Substitutions in a minibinder against a polymer-forming cytoskeletal protein

The target is a polymer-forming cytoskeletal protein from Pseudomonadota.

Target sequence: MAETPRRRLLDRMGSAPSFVTEGSRITGDVETSGPLIVCGTIRGDGHVAGTLSLAAGAVWEGEVHARDAVIAGRIEGKLVIEEKLEIGATAVIRGAVSARSIAIAKGAVIDGEVTVTSGQPVVSFEEKRSSGTAA

Starting binder sequence: SELERELAELERMIEEAEAPPYLRRRFRNLRRMVEEFPDSPIMADAAMETVQSLKKSVEEIKAARNQ

In silico complex, binder last:
Amino acid sequence: MAETPRRRLLDRMGSAPSFVTEGSRITGDVETSGPLIVCGTIRGDGHVAGTLSLAAGAVWEGEVHARDAVIAGRIEGKLVIEEKLEIGATAVIRGAVSARSIAIAKGAVIDGEVTVTSGQPVVSFEEKRSSGTAA
Amino acid sequence: SELERELAELERMIEEAEAPPYLRRRFRNLRRMVEEFPDSPIMADAAMETVQSLKKSVEEIKAARNQ
């Protein structure tokens, strides 16, 4: 029966995902300890200790690091993903891209070097009737 | 699916708590991402984490109102 509230501050400081909502603009560097959902514009470098989600219409200009990412918006600069990167059909990426594994939907535009750090080839596909199942 | 059930539950919690506009906006942004990547395991995992965080925020608002 010694559950003290000593952990109250630390638990609250590290718990929330971050949102950059549509119409918002950040100039400067961004660092988050959890998921980051971006629907606005960022100019600066970023480090996301989790999953970066960049919505269609969103823009990130700078060097961005994350563990995983799903990208439907525009990145200009450098995108460095530790593990898994999925690039949606509306995405536009100008600059260098690297990830352990990369999947690119038909329609995406990538203008720059692409490096798959696992050594596997980049996976390109149409959004087919059943996510990679065979008929 | 599990994510669809969780999103529906969160929406009901937001409506029931009469959550402030910033929480409704965050929920809308989350739904938009899920709709843009409906078959993405990456998005599904991130969305589940985000749902848990938003549920906690709604519960904190309800607790503050109930005293």

All structures and changes in binding described here are computed predictions, and none has been checked by experiment.

Would a binder with Glu36Asp, Phe37Leu and Ala46Asn be preferred over the starting design, our first incumbent? No, the incumbent is predicted to bind far better. Its Glu36 hydrogen-bonds to the backbone of target Ala56, its Phe37 nestles among target Val70, Ile71, Ala72, Glu86 and Gly88, and its Ala46 touches target Thr51. The mutant cannot be placed reliably, so the loss cannot be traced to any one substitution.

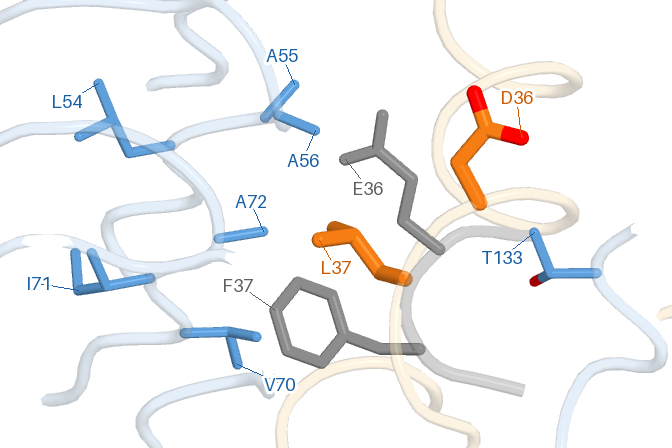
Phe37Leu and Glu36Asp near target Ala56, Val70 and Ala72, with old side chains gray, new ones orange and target residues blue. In every panel, a dashed line is a polar contact in that particular model; the description keeps to bonds found in a majority of the models.

Is the binder worse than the incumbent after Arg26Ile and Glu36Ile? Yes, its predicted binding is much worse. In the incumbent's second helix, Arg26 lies against target Phe19 and Glu36 bonds to target Ala56. An isoleucine side chain cannot form that hydrogen bond, which may contribute, but the mutant yields no trustworthy complex to inspect.

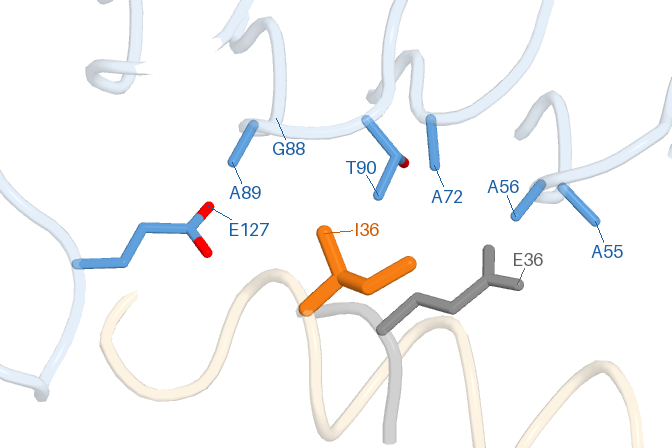
Glu36Ile beside target Ala55, Ala56 and Ala72.

Is it correct to say that the mutant with Glu36Arg and Ile42Leu outperforms the incumbent? No, it is predicted to underperform by a wide margin. Binder Arg36 gives up the hydrogen bond to target Ala56 and only grazes Ala72, Thr90 and Glu127. In the third helix, Leu42 keeps isoleucine's contacts with target Val70 and Lys84 and adds Asp68, so position 36 seems the likelier cause.

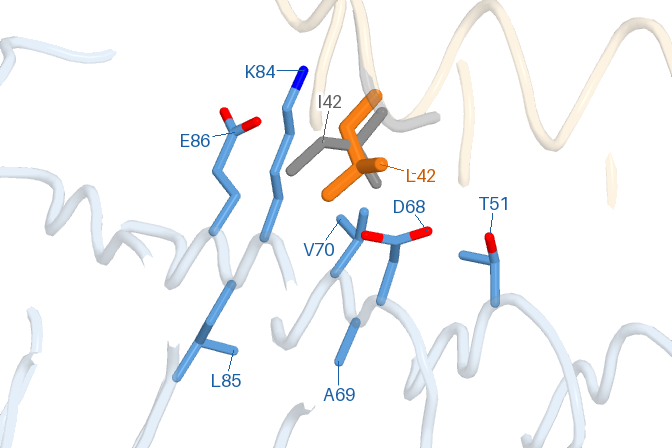
Ile42Leu beside target Asp68, Val70 and Lys84.

Do Arg32Ser, Phe37Leu and Ile42Val leave affinity intact? No, predicted affinity drops sharply, and no dependable binding arrangement emerges. Each substitution shrinks a contacting side chain: Arg32 bonds to the backbone of target Ala56, while Phe37 and Ile42 share target Val70. Lost reach and surface coverage are plausible causes.

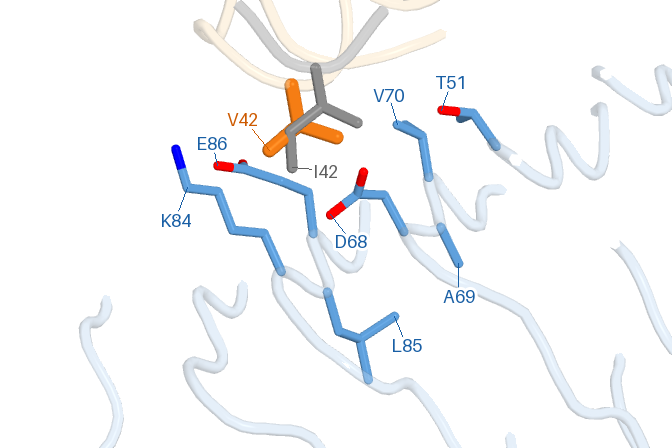
Ile42Val near target Val70 and Lys84.

Which way does affinity move with Leu30Phe, Glu36Pro and Ser40Ala? Steeply downward, in the prediction. The incumbent's Leu30 only brushes target Ile37, but its Glu36 and Ser40 hydrogen-bond to target Ala56 and Glu86, respectively. Neither replacement side chain can make those bonds, and proline can also distort a helix. This remains inference, since the mutant's placement is uncertain.

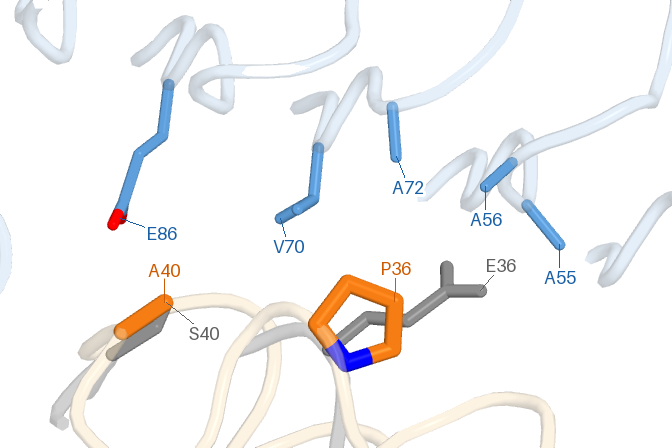
Glu36Pro and Ser40Ala near target Ala56 and Glu86.

What is the verdict on Arg26Phe with Arg32His? The pair is predicted to be strongly detrimental. Binder Phe26 keeps the contact with target Phe19 and adds Thr21, whereas His32 loses arginine's bond to target Ala56 and finds no lasting partner. That points tentatively to position 32, where histidine has less reach than arginine.

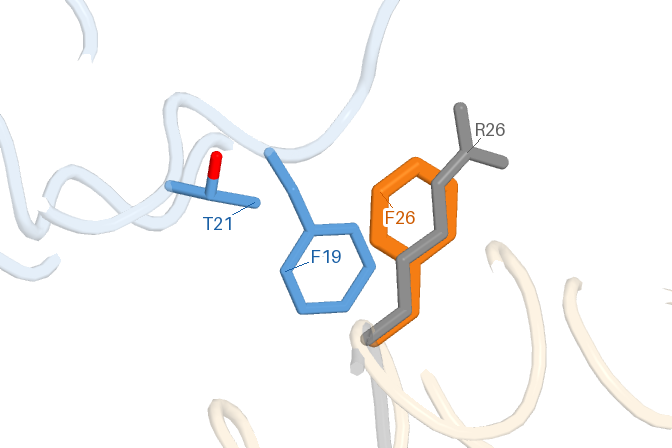
Arg26Phe beside target Phe19 and Thr21.

Would the mutant with Arg25Lys, Met33Tyr and Glu49Asp be preferred for engaging the target? No, the incumbent is expected to bind much better. Its Arg25 meets target Thr21, its Met33 lies along target Ser53, Leu54 and Ala55, and its Glu49 scarcely reaches target Pro35. The mutant has no convincing bound structure. Tyrosine is the least conservative change, and its rigid ring may not fit where flexible methionine does.

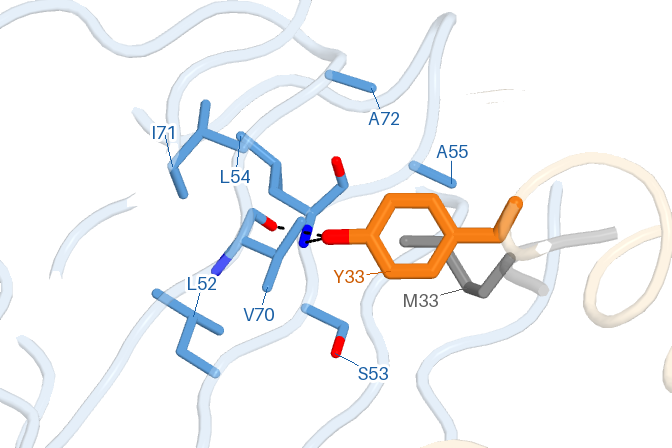
Met33Tyr near target Ser53, Leu54 and Ala55.

Is the binder worse after Phe37Met and Leu54Gln? Yes, modelled binding is far worse, and the binder sits differently on the target. In the incumbent, Phe37 covers the patch around target Val70 and Leu54 touches target Phe19. Neither replacement holds a steady contact, suggesting that these hydrophobic interactions help set the binder's orientation.

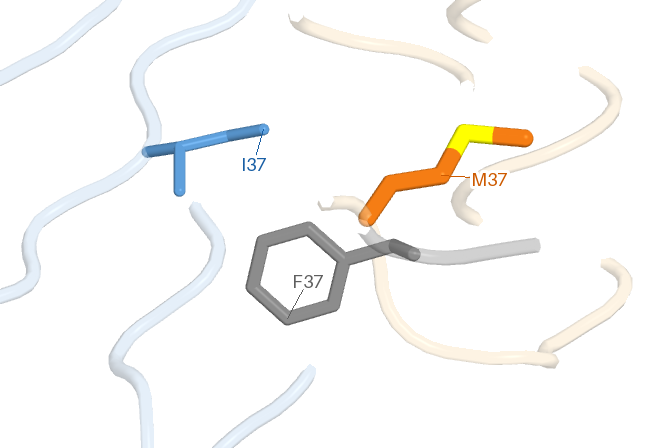
Phe37Met near target Ile37, with the old binder laid onto the new pose.

Is it correct that Ile42Asp, Met43Gln and Thr50Tyr improve on the incumbent? No, predicted binding falls far short, with no reliable placement. Binder Ile42 and Met43 both rest on target Val70, and Thr50 sits against target Pro17 and Phe19. Burying charged or polar groups against valine is generally costly, and tyrosine adds considerable bulk, so either effect could contribute.

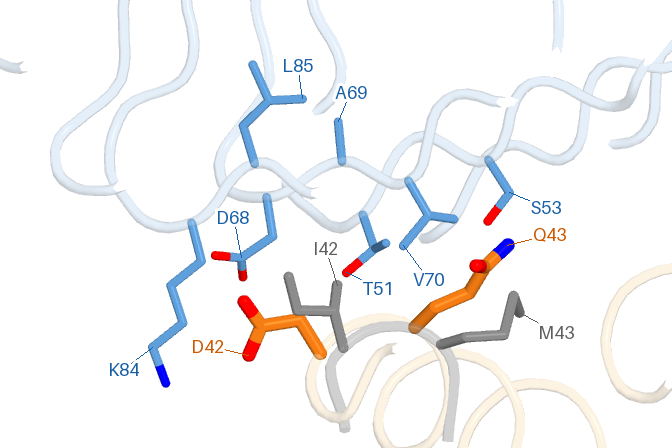
Ile42Asp and Met43Gln near target Val70 and Lys84, with the mutant laid onto the earlier design's pose.

Do Met33Val, Gln52Ala and Lys55Met leave affinity unchanged? No, predicted affinity increases, and this mutant becomes the incumbent. Binder Val33 keeps methionine's contacts with target Ser53 and Ala55 while trading Leu54 for Ile37. Binder positions 52 and 55, previously without stable partners, now both touch target Leu9, and Ala52 also meets target Met13. Elsewhere, Glu36 gains target Ala55 and Lys56 gains target Met13. Broader nonpolar contact may explain the gain, though no substitution can be credited alone.

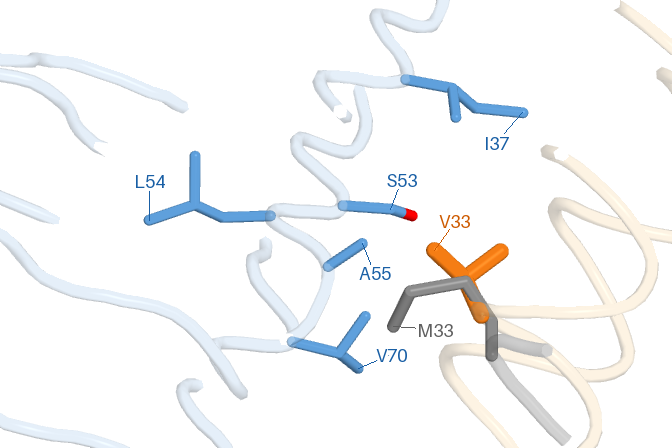
Met33Val among target Ile37, Ser53 and Ala55.

Which way does affinity move with Val33Tyr, Phe37Leu and Lys56Met? It is predicted to fall a long way, and the bound arrangement becomes uncertain. Tyrosine may crowd the site that Val33 occupies by target Ile37, Ser53 and Ala55, while leucine lacks the flat ring that Phe37 lays near target Val70. The effect of replacing Lys56, which touches target Met13, cannot be separated from these.

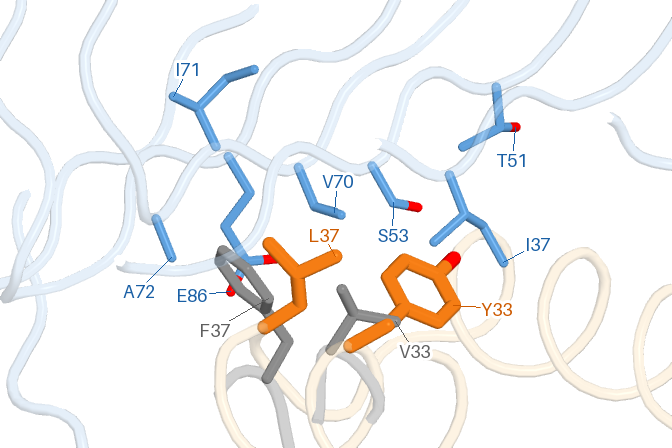
Phe37Leu and Val33Tyr near target Ile37, Ser53 and Val70, with the mutant laid onto the earlier design's pose.

What is the verdict on Glu6Gly with Phe37Met? Strongly detrimental, according to the prediction. Binder Met37 retains target Val70, Glu86 and Gly88 but loses Ile71 and Ala72, suggesting that a slender chain covers this patch less well than a ring. In the first helix, Gly6 loses glutamate's contact with target Leu9 and may loosen the helix. Val33 also parts from target Ser53, and Lys56 from target Met13.

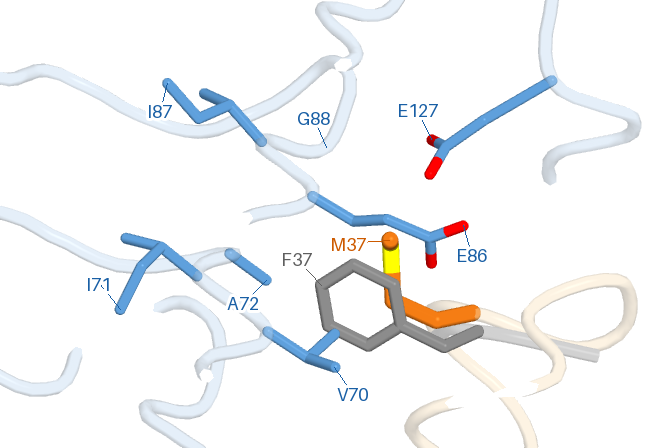
Phe37Met among target Val70, Ile71, Ala72, Glu86 and Gly88.

Would the mutant with Arg26Lys, Arg32Phe and Ala46Val be preferred over the incumbent? Yes, it is predicted to bind better, and all three substitutions carry forward. Binder Lys26 stays against target Phe19. Phe32 exchanges arginine's salt bridge to target Glu22 and hydrogen bond to Ala56 for packing against Ala55 and Ala56, while Val46 reaches target Pro35 as well as Thr51. Asn29 gains a bond to the backbone of target Glu22 and Thr50 meets target Ile37, although Val33 loses target Ser53 and Lys56 loses target Met13. The added packing may help offset the lost polar interactions.

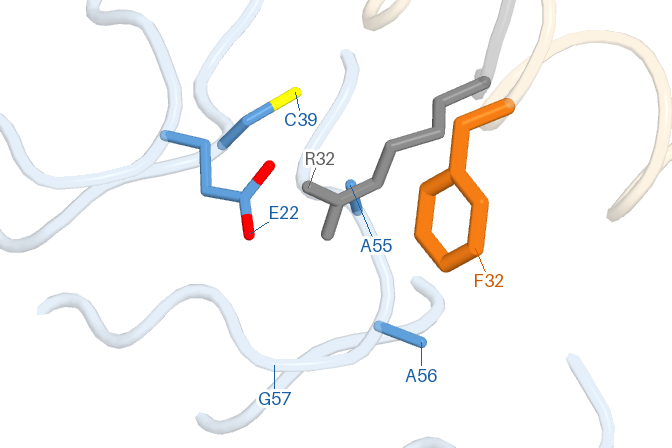
Arg32Phe near target Glu22, Ala55 and Ala56.

Is the binder worse after Asn29Ala and Phe32Lys? No, its computed binding is better, making it the new incumbent. Binder Ala29 settles against target Phe19, giving up asparagine's contacts with Thr21 and Cys39 and its bond to Glu22. Lys32 still touches target Ala55 and restores the hydrogen bond to the Ala56 backbone; a hydrocarbon stem with a donor at its tip seems to suit this site. Val33 regains target Ser53 and Glu36 adds target Ala72, while Thr50 leaves target Ile37. The gain belongs to the pair.

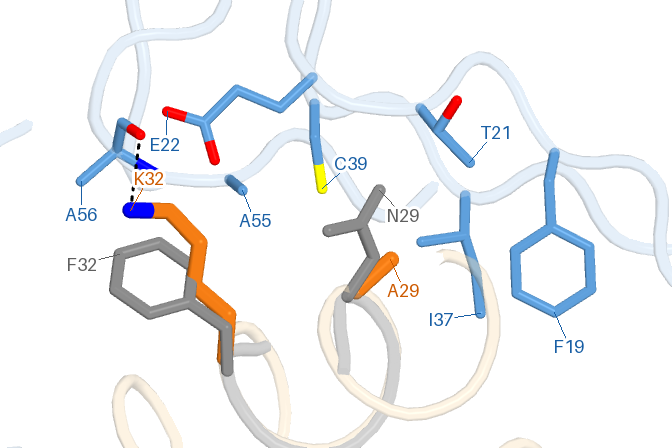
Asn29Ala and Phe32Lys near target Phe19, Glu22, Ala55 and Ala56.

Is it correct that the mutant with Val33Asp and Glu36Asp outperforms the incumbent? No, it is predicted to do far worse. Binder Asp33 hydrogen-bonds to target Ser53 but abandons valine's packing with Ile37 and Ala55. Asp36, a carbon shorter than glutamate, merely skims target Ala56, losing the backbone bond along with Ala55 and Ala72. Binder Ala29 and Lys32 lose their contacts too. The new hydrogen bond apparently cannot repay these losses.

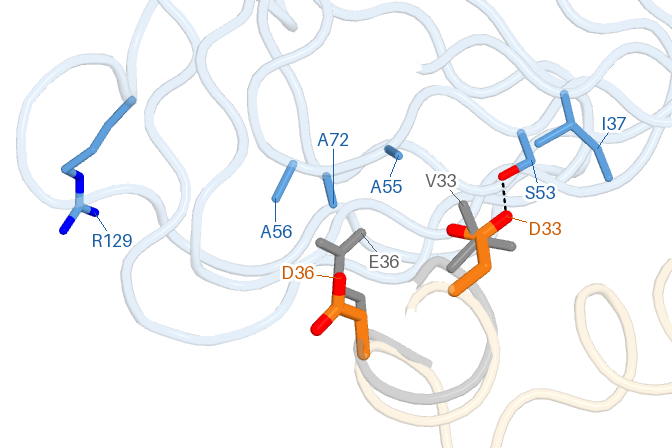
Glu36Asp and Val33Asp near target Ile37, Ser53 and Ala56.

Do Val33Ile and Val46Ile leave affinity intact? No, predicted affinity drops. Binder Ile33 keeps target Ser53 and Ala55 but loses Ile37, while Ile46 meets target Pro35 and Thr51 just as valine does. The extra carbons bring no new partners, and a poorer fit at position 33 is a possible explanation.

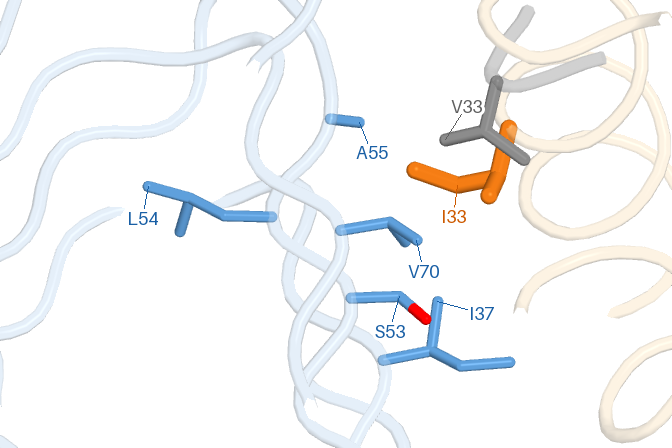
Val33Ile beside target Ile37, Ser53 and Ala55.

Which way does affinity move with Ala29Lys, Lys32Ala and Ser40Gly? The computed direction is sharply downward, with no credible bound structure. Alanine and glycine cannot supply the side-chain hydrogen bonds that Lys32 makes to target Ala56 and Ser40 makes to target Glu86. Lysine also adds bulk and charge where Ala29 meets target Phe19. Any of these could be responsible.

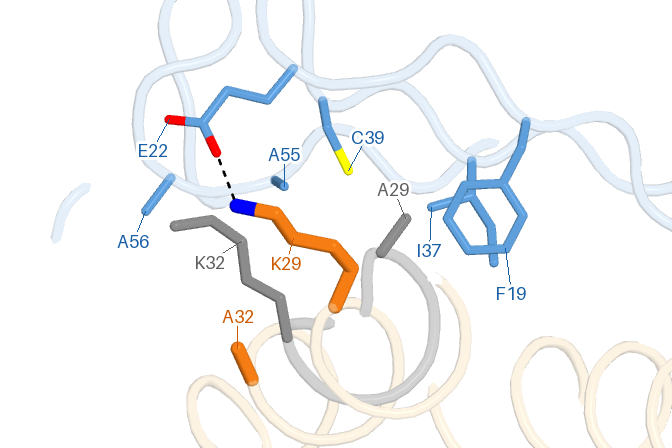
Ala29Lys and Lys32Ala near target Phe19, Ala55 and Ala56.

What is the verdict on Arg25Asn, Met43Ser and Leu54Lys? They are predicted to be highly detrimental. The shorter Asn25 and Ser43 hardly reach target Thr21 and Val70, their predecessors' respective partners, and Val33 loses target Ile37. Binder Lys54 makes fuller contact with target Phe19 than leucine does, and Ile42 adds target Glu86, but these gains seem insufficient to replace the lost packing.

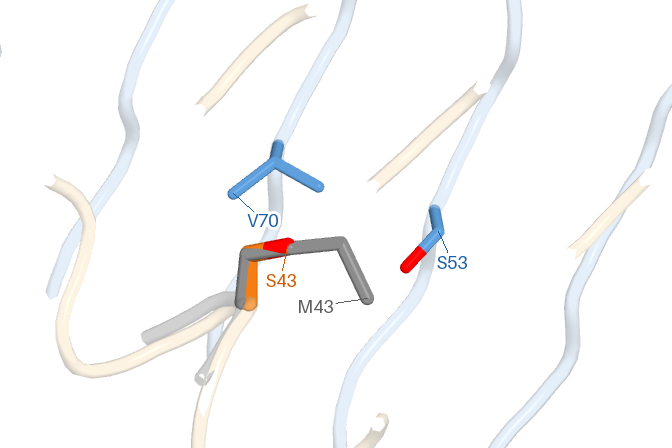
Met43Ser near target Ser53 and Val70.

The best design overall is the incumbent established by Asn29Ala and Phe32Lys, and it is predicted to bind far better than the starting design. Relative to the start, it carries Arg26Lys, Asn29Ala, Arg32Lys, Met33Val, Ala46Val, Gln52Ala and Lys55Met.

Final binder sequence: SELERELAELERMIEEAEAPPYLRRKFRALRKVVEEFPDSPIMADVAMETVASLMKSVEEIKAARNQ

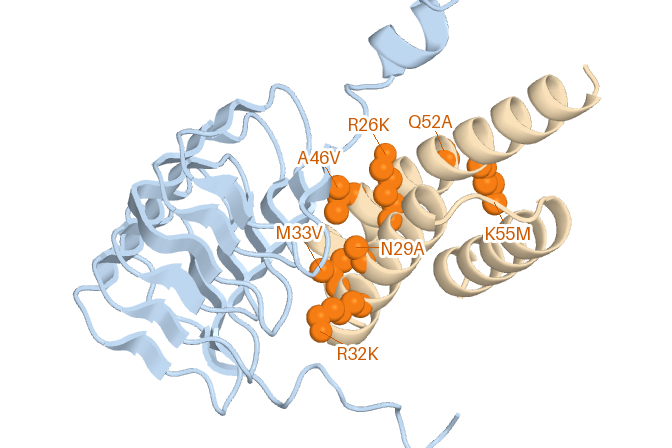
The final complex, with the target pale blue, the binder pale orange and side chains that differ from the start as orange spheres.

For this target, the predictions favor closely fitted nonpolar side chains over its strands, supported by well-placed hydrogen bonds. In the confidently modelled final complex, the binder's loop supplies aromatic Phe37 to the patch around target Val70 and Ala72, and the Ser40 hydroxyl to target Glu86. Its second helix offers long polar side chains, Lys32 and Glu36, to the backbone of target Ala56, although phenylalanine is also tolerated at 32. Compact Val33 suits target Ile37, Ser53 and Ala55, small Ala29 joins Lys26 against target Phe19, and Arg25 reaches target Thr21.

Along the binder's third helix, the predictions favor hydrophobic Ile42 and Met43 over target Val70 and Val46 against target Pro35 and Thr51, with Thr50 and Ser53 by target Pro17 and Lys56 by target Leu10. Ala52 and Met55 arrive in an improved mutant but are not among the final interface contacts.

The predictions discourage replacing binder Glu36 or Phe37, putting tyrosine or aspartate at 33, enlarging Val33 and Val46 together, or making 42 and 43 polar. Because every mutant combines substitutions, these preferences are inferences, best supported where the same position recurs.